# Mutating a minibinder against a Methylobacterium Gp45 domain protein

The target was the bacteriophage Mu Gp45 N-terminal domain-containing protein from Methylobacterium.

Target sequence: MSRTNLFRAELDKVYDDGELQLGKGRGYAGEEMDRVHLVRQFGFHSHAPKGSHGIGITGSGERGLTAFLGLESPQHRPKKTEAGSTTIYDANGNAISIVEREMRVVHGKQHVIAVGGVTLTVTKDGLDIRGGKVTHDGKNIGADHKHGGVEAGSANTDVPQE

Starting binder sequence: SSYAEWARRLVDAIATSMQALLQEVRASQDEADFEEFVDMLRIIQQNLQGQPGELGRRYRRFYRRMMRSPEFQALRRRYGQ

This is the structural model for those sequences.
Amino acid sequence: MSRTNLFRAELDKVYDDGELQLGKGRGYAGEEMDRVHLVRQFGFHSHAPKGSHGIGITGSGERGLTAFLGLESPQHRPKKTEAGSTTIYDANGNAISIVEREMRVVHGKQHVIAVGGVTLTVTKDGLDIRGGKVTHDGKNIGADHKHGGVEAGSANTDVPQE
Amino acid sequence: SSYAEWARRLVDAIATSMQALLQEVRASQDEADFEEFVDMLRIIQQNLQGQPGELGRRYRRFYRRMMRSPEFQALRRRYGQ
Repeated sequence: MSRTNLFRAELDKVYDDGELQLGKGRGYAGEEMDRVHLVRQFGFHSHAPKGSHGIGITGSGERGLTAFLGLESPQHRPKKTEAGSTTIYDANGNAISIVEREMRVVHGKQHVIAVGGVTLTVTKDGLDIRGGKVTHDGKNIGADHKHGGVEAGSANTDVPQE
Repeated sequence: SSYAEWARRLVDAIATSMQALLQEVRASQDEADFEEFVDMLRIIQQNLQGQPGELGRRYRRFYRRMMRSPEFQALRRRYGQ
């Protein structure tokens, strides 16, 4: 068959220290290829682990014309997913998923949303907001909010009621 | 430029190989061969369709030609892809 320029490829390692991400891997018969270009969809980047599989392309057999595409990890990919779902995943159990009628973000330690000096952090201990204000329709409801219509006294308010 | 020449040669290799595979799939009349062809094309498309520059432009031209080719369309109708 005329498939020597297109083949299934397995990744052995990634070189991630240059302007372009390169790799080392193997083709059908175990032939080794080094310094291959690891091509990504624009706007996406990953450091695929050893054993990831994809499509290899060799342009006319010339050095430097080999690329690997679509590197999926058999060990780490989400399995038994629903048809129509989408998941961004890593090798450590973290994921961003869109599944039937919901969106999930799973992170083993914390999820952080940060803009400048403002952060929203979710951990096993809850939600923490630092910097900025918390507002509803432009009204401050955060830690330094104020109430009118009262006079200062020496007592503290009770805990919020149910 | 060396990048533009690399992009041209890579897309030429894809086009030549995929066209040759298409003819083999036509001759074999085996649905599994067509499904493998489509799977390979899907993976290539996922990784190259959004590329900027010469690589993206040349790849997208190849893809449009493949999708419009009478041979490919006949196989899609035959196998319901």

All structures and binding changes here were computed predictions, not lab measurements.

## Step 1: M40V and Q51M

If M40V and Q51M were made, binding would probably be compromised. The first put a shorter, branched side chain in binder helix 2, and the second replaced a polar loop residue with a hydrophobic one. Neither design docked convincingly, so contacts could not explain the difference. The starting sequence remained the baseline.

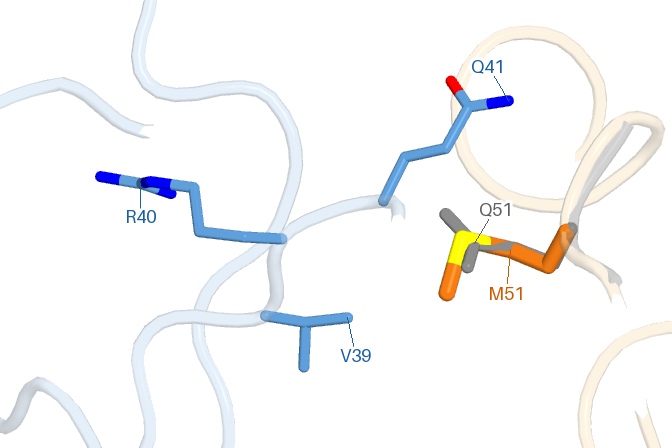
Q51M with target Val39, Arg40 and Gln41, the old binder overlaid on the new pose (old side chain gray, new orange, target residues blue). Each close-up shows one of several predicted models, with close polar atoms joined by dashes; the text counts only contacts that most of the models share.

## Step 2: W6L, L21Y and N47L

W6L, L21Y and N47L weakened predicted binding. They removed an aromatic ring at one point on helix 1, added one at another, and exchanged an amide for a hydrocarbon side chain in helix 2. Again there was no reliable placement to interpret, and the mutations were dropped.

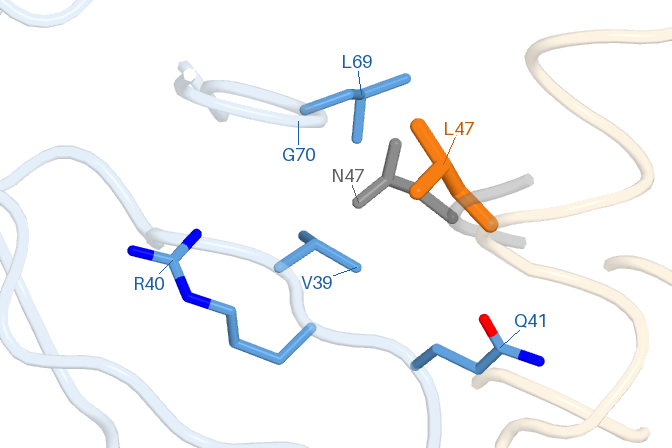
N47L with target Val39 to Gln41, Leu69 and Gly70.

## Step 3: M40Y and N47E

When M40Y and N47E were introduced, the modelled complex was far tighter. The binder now had a well-defined position. Its Tyr40 lay against target strand residues Leu6, Phe7, Arg8 and Ile55, a largely hydrophobic patch suited to a broad ring. Its Glu47 rested against target Arg40, Leu69 and Gly70 and hydrogen-bonded to the backbone of Gln41 and Gly70.

Glutamate reaches farther than asparagine, and its carboxylate readily accepts hydrogen bonds from backbone amides. The pair plausibly anchored helix 2, although their separate contributions were unresolved. Both entered the baseline.

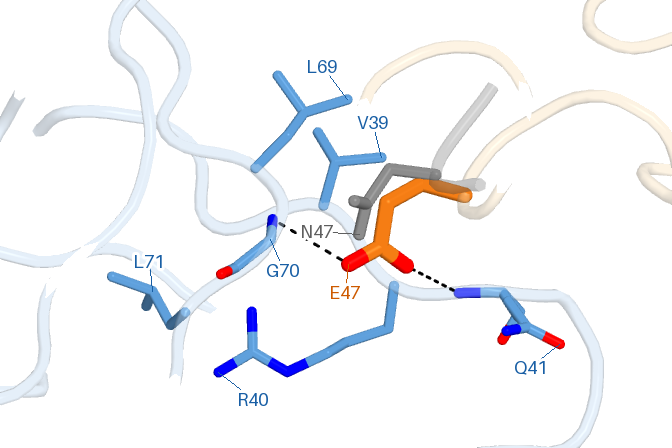
N47E with target Val39 to Gln41 and Leu69 to Leu71.

## Step 4: S17G and G50S

The verdict on S17G with G50S was stabilizing for predicted binding. In helix 1, Ser17 had hydrogen-bonded to the backbone of target Asn5, whereas Gly17 only grazed Asn5 and Leu6. However, the backbone of binder Ala13 gained a hydrogen bond to Asn5, suggesting that removing a side chain let the helix settle differently.

Binder Ser50, in the loop after helix 2, brushed target Gln41 and Phe42, little more than glycine had done. Binder Arg9 lost its bond to target Gly64, and binder Leu21 its contact with target Leu6, but both mutations were kept.

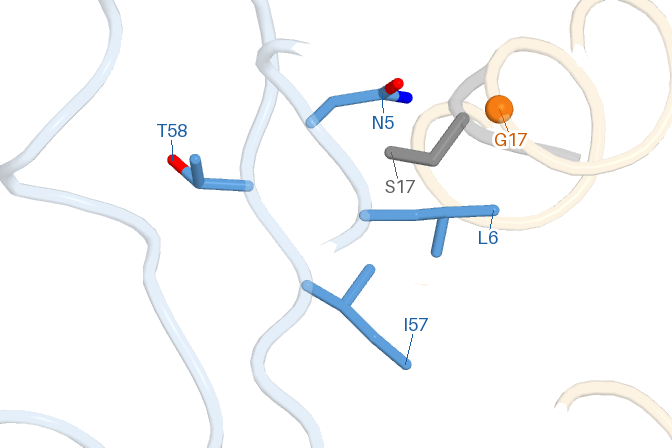
S17G with target Asn5, Leu6, Ile57 and Thr58.

## Step 5: I14M, V25A and S69D

With I14M, V25A and S69D, binding would probably be improved. Met14 in helix 1 leaned on target Ile57, as isoleucine had, and its flexible chain perhaps fitted better. Binder positions 25 and 69 made no lasting target contact before or after.

Binder Leu10 gained contact with target Ala67, while binder Trp6 left target Val39 and Leu65. These shifts did not clearly explain the gain. All three mutations joined the baseline.

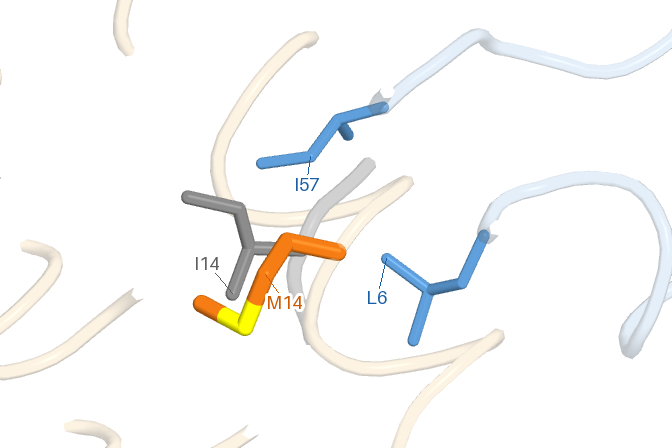
I14M with target Leu6 and Ile57.

## Step 6: Y40F, I43N and L48F

Y40F, I43N and L48F, all in helix 2, greatly weakened predicted binding. The binder no longer docked reliably. In the baseline, Tyr40 hydrogen-bonded to the backbone of target Arg8, Ile43 covered target Ile55 and Leu69, and Leu48 also met Leu69. Losing the hydroxyl, putting an amide on a hydrophobic patch or adding bulk could each have been responsible. The set was discarded.

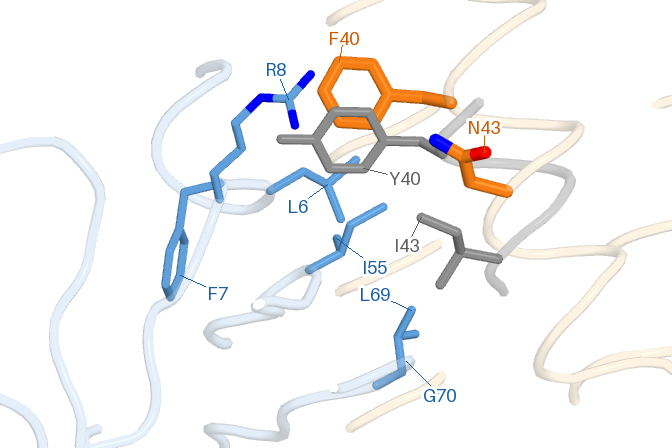
Y40F and I43N with target Leu6 to Arg8, Ile55, Leu69 and Gly70.

## Step 7: G17Q and I44F

When G17Q and I44F were introduced, the computed complex was much weaker. Both larger side chains touched more of the target: Gln17 pressed against Asn5 and Leu6, and Phe44 in helix 2 reached Leu6 and Leu69 as well as Ile55.

Elsewhere, binder Ala13 lost its bond to target Asn5, binder Met18 left target Leu6, and binder Leu10 left target Leu65. The extra bulk may have displaced helix 1. Neither mutation was kept.

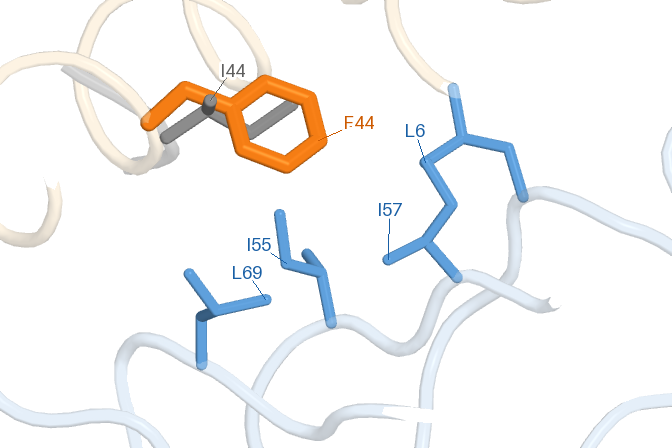
I44F with target Leu6, Ile55, Ile57 and Leu69.

## Step 8: Y40M and S50G

Y40M with S50G was predicted to be strongly destabilizing for binding. Met40 covered the same target residues as tyrosine but could not replace its hydrogen bond to Arg8. Ser50, which in the baseline now bonded to the backbone of target Phe42, gave way to a glycine that only skimmed it.

Binder Ile43 also left target Leu69, and binder Ile44 shifted from target Ile55 to Leu6. The polar anchors may have helped align helix 2. The baseline stood.

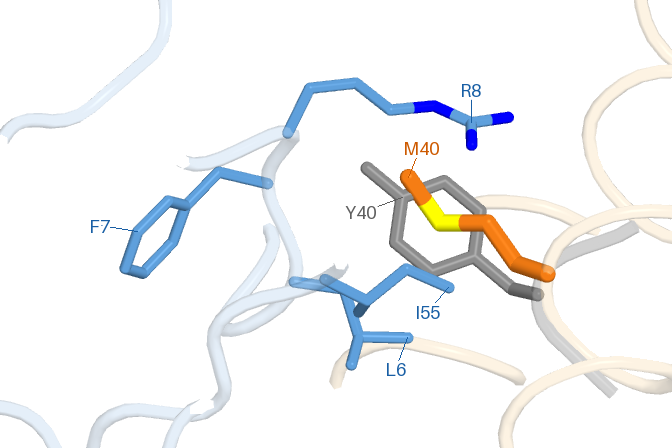
Y40M with target Leu6, Phe7, Arg8 and Ile55.

## Step 9: G17S and Y40M

If G17S and Y40M were made, binding would probably be badly compromised. Ser17 touched target Leu6, and the bond from binder Ala13 to target Asn5 disappeared, as it had with Gln17. Met40 lacked both the bond to target Arg8 and the contact with Phe7. Methionine had now fared poorly with two different partner mutations, suggesting that tyrosine mattered. The variant was set aside.

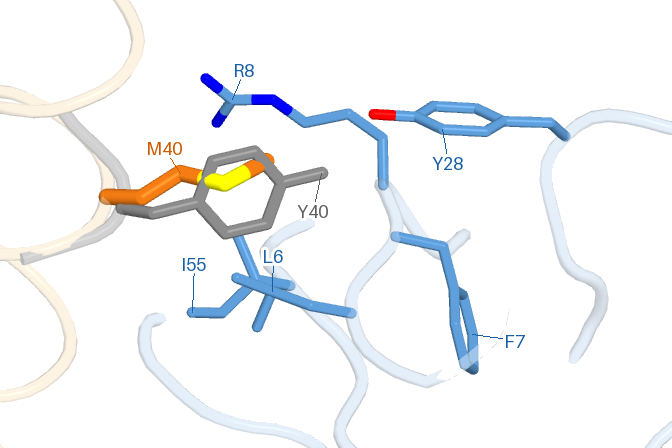
Y40M with target Leu6 to Arg8, Tyr28 and Ile55.

## Step 10: Y40L and S50L

Y40L and S50L sharply reduced predicted binding. Leu40 retained only target Ile55, giving up the strand from Leu6 to Arg8, and binder Asp39 lost its salt bridge to Arg8. Leu50 grazed target Gln41 and Phe42 without serine's hydrogen bond. Hydrophobic character alone seemed insufficient at these positions, and both mutations were dropped.

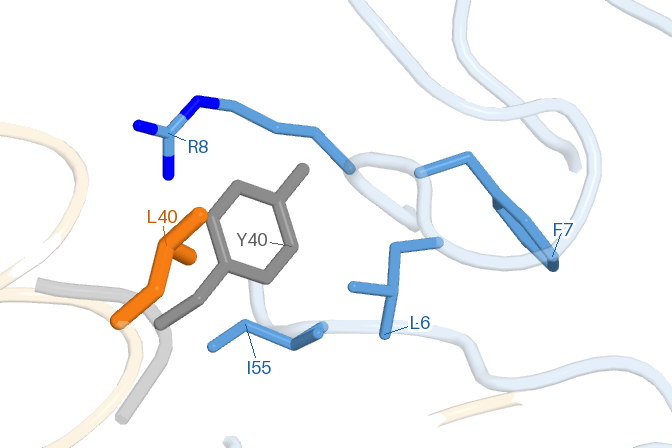
Y40L with target Leu6, Phe7, Arg8 and Ile55.

## Step 11: M14I, Y40I and E47N

With M14I, Y40I and E47N, the modelled complex was far weaker. Ile14 still met target Ile57, but Ile40, like leucine, reached only target Ile55. Asn47 held on to target Leu69 and the Gly70 backbone while losing Arg40 and Gln41, apparently too short to span both target loops. The baseline was unchanged.

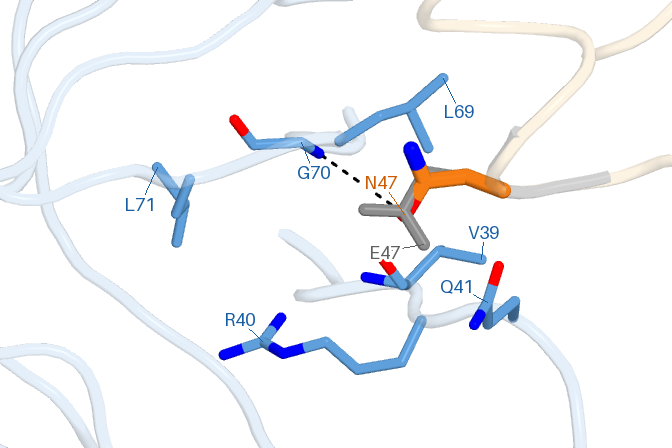
E47N with target Val39 to Gln41 and Leu69 to Leu71.

## Step 12: Y40V and L48H

The computed verdict on Y40V with L48H was heavily destabilizing for binding. No dependable binding position emerged. Valine was presumably too small to cover tyrosine's patch, while histidine put a polar ring where binder Leu48 had met target Leu69. Their effects could not be separated, and neither was retained.

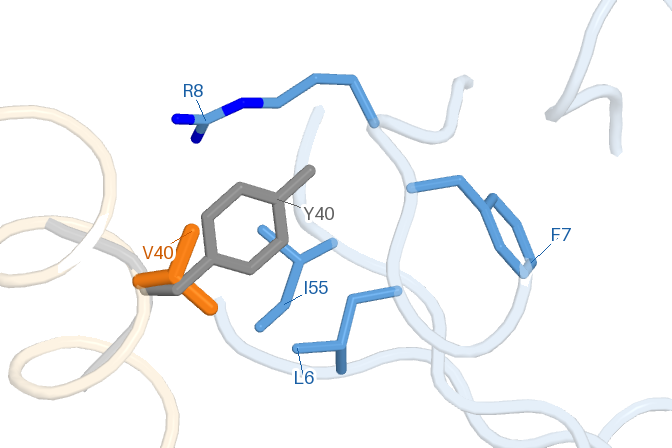
Y40V with target Leu6 to Arg8 and Ile55, the variant overlaid on the earlier design's pose.

## Step 13: E36N, E47W and S50G

With E36N, E47W and S50G, binding would probably be severely compromised. In helix 2, Asn36 reduced a salt bridge with target Arg8 to a neutral hydrogen bond. Trp47 lay on target Leu69 and Gly70 but made none of glutamate's backbone bonds, and Gly50 lost hold of target Phe42.

Even the unchanged binder Tyr40 lost its bond to target Arg8. A large ring apparently could not compensate for the missing polar interactions. The set was rejected.

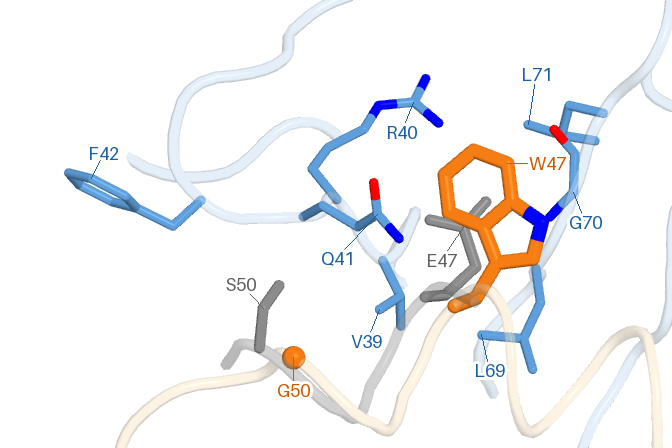
E47W and S50G with target Val39 to Phe42 and Leu69 to Leu71.

## Step 14: L21F and I44T

L21F and I44T left predicted binding about the same. Phe21 in helix 1 kept leucine's contact with target Arg3 but not Leu6. The smaller Thr44 only brushed target Ile55, which isoleucine had rested on, and Leu69. Either both positions were tolerant or the effects offset each other. The baseline was retained.

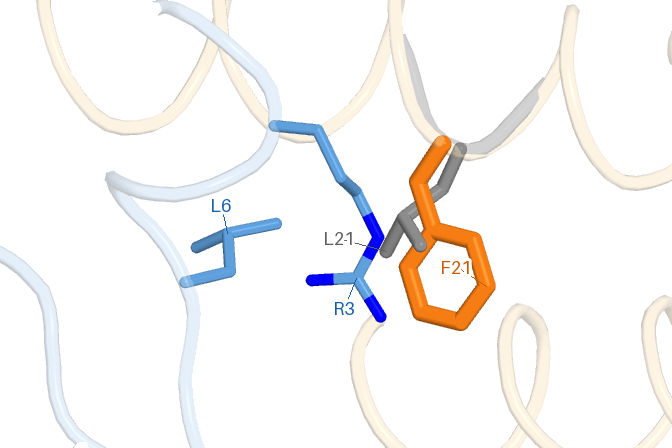
L21F with target Arg3 and Leu6.

## Step 15: L10E and E47M

When L10E and E47M were introduced, the predicted complex was much weaker. The binder lacked any convincing placement. Leu10 in helix 1 had nestled against target Ile57, Leu65 and Ala67, where a charge would probably be costly to bury. Met47 offered length but no carboxylate for the target backbone. Neither mutation was carried forward.

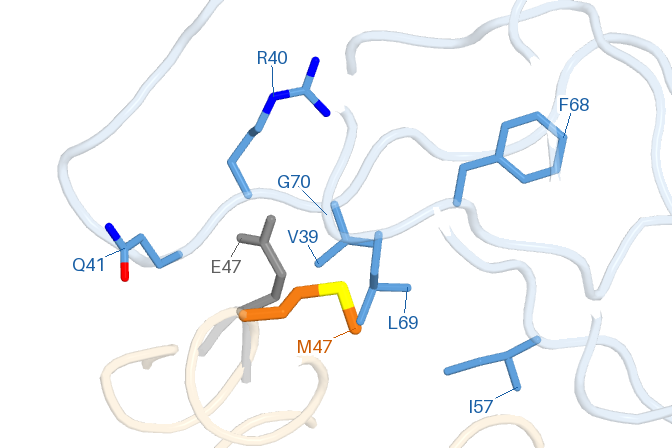
E47M with target Val39 to Gln41, Ile57 and Phe68 to Gly70, the variant overlaid on the earlier design's pose.

## The resulting design and what the target favored

The best design was the baseline from step 5, carrying I14M, S17G, V25A, M40Y, N47E, G50S and S69D. It had a confidently modelled interface and far better predicted binding than the start.

Final binder sequence: SSYAEWARRLVDAMATGMQALLQEARASQDEADFEEFVDYLRIIQQELQSQPGELGRRYRRFYRRMMRDPEFQALRRRYGQ

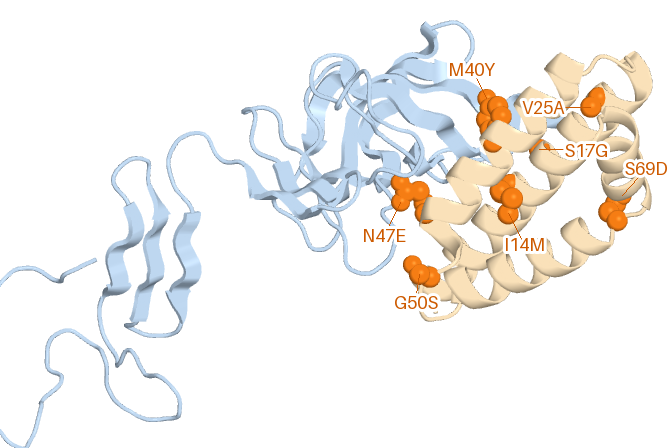
The whole final complex, with the target pale blue, the binder pale orange and side chains differing from the start as orange spheres.

The predictions favored two anchors on binder helix 2. Tyrosine at 40 combined a ring spanning target Leu6 to Arg8 and Ile55 with a backbone hydrogen bond. Glutamate at 47 bridged the backbones of target Gln41 and Gly70. Once these were in place, every variant replacing either did far worse, although always alongside other mutations.

Around them, the favored design had hydrophobic binder residues at 10 and 14 against target Ile57, and at 43 and 48 against target Leu69. Binder Glu36 and Asp39 paired with target Arg8, binder Glu24 with target Arg3, and binder Ser50 with the backbone of target Phe42. Glycine suited binder position 17, while 21 and 44 allowed some variation.

The predictions argued against polar or charged groups at binder positions 10, 43 and 48, added bulk at 17 and 44 together, and trading the hydrogen-bonding side chains at 40, 47 and 50 for hydrophobic contact alone.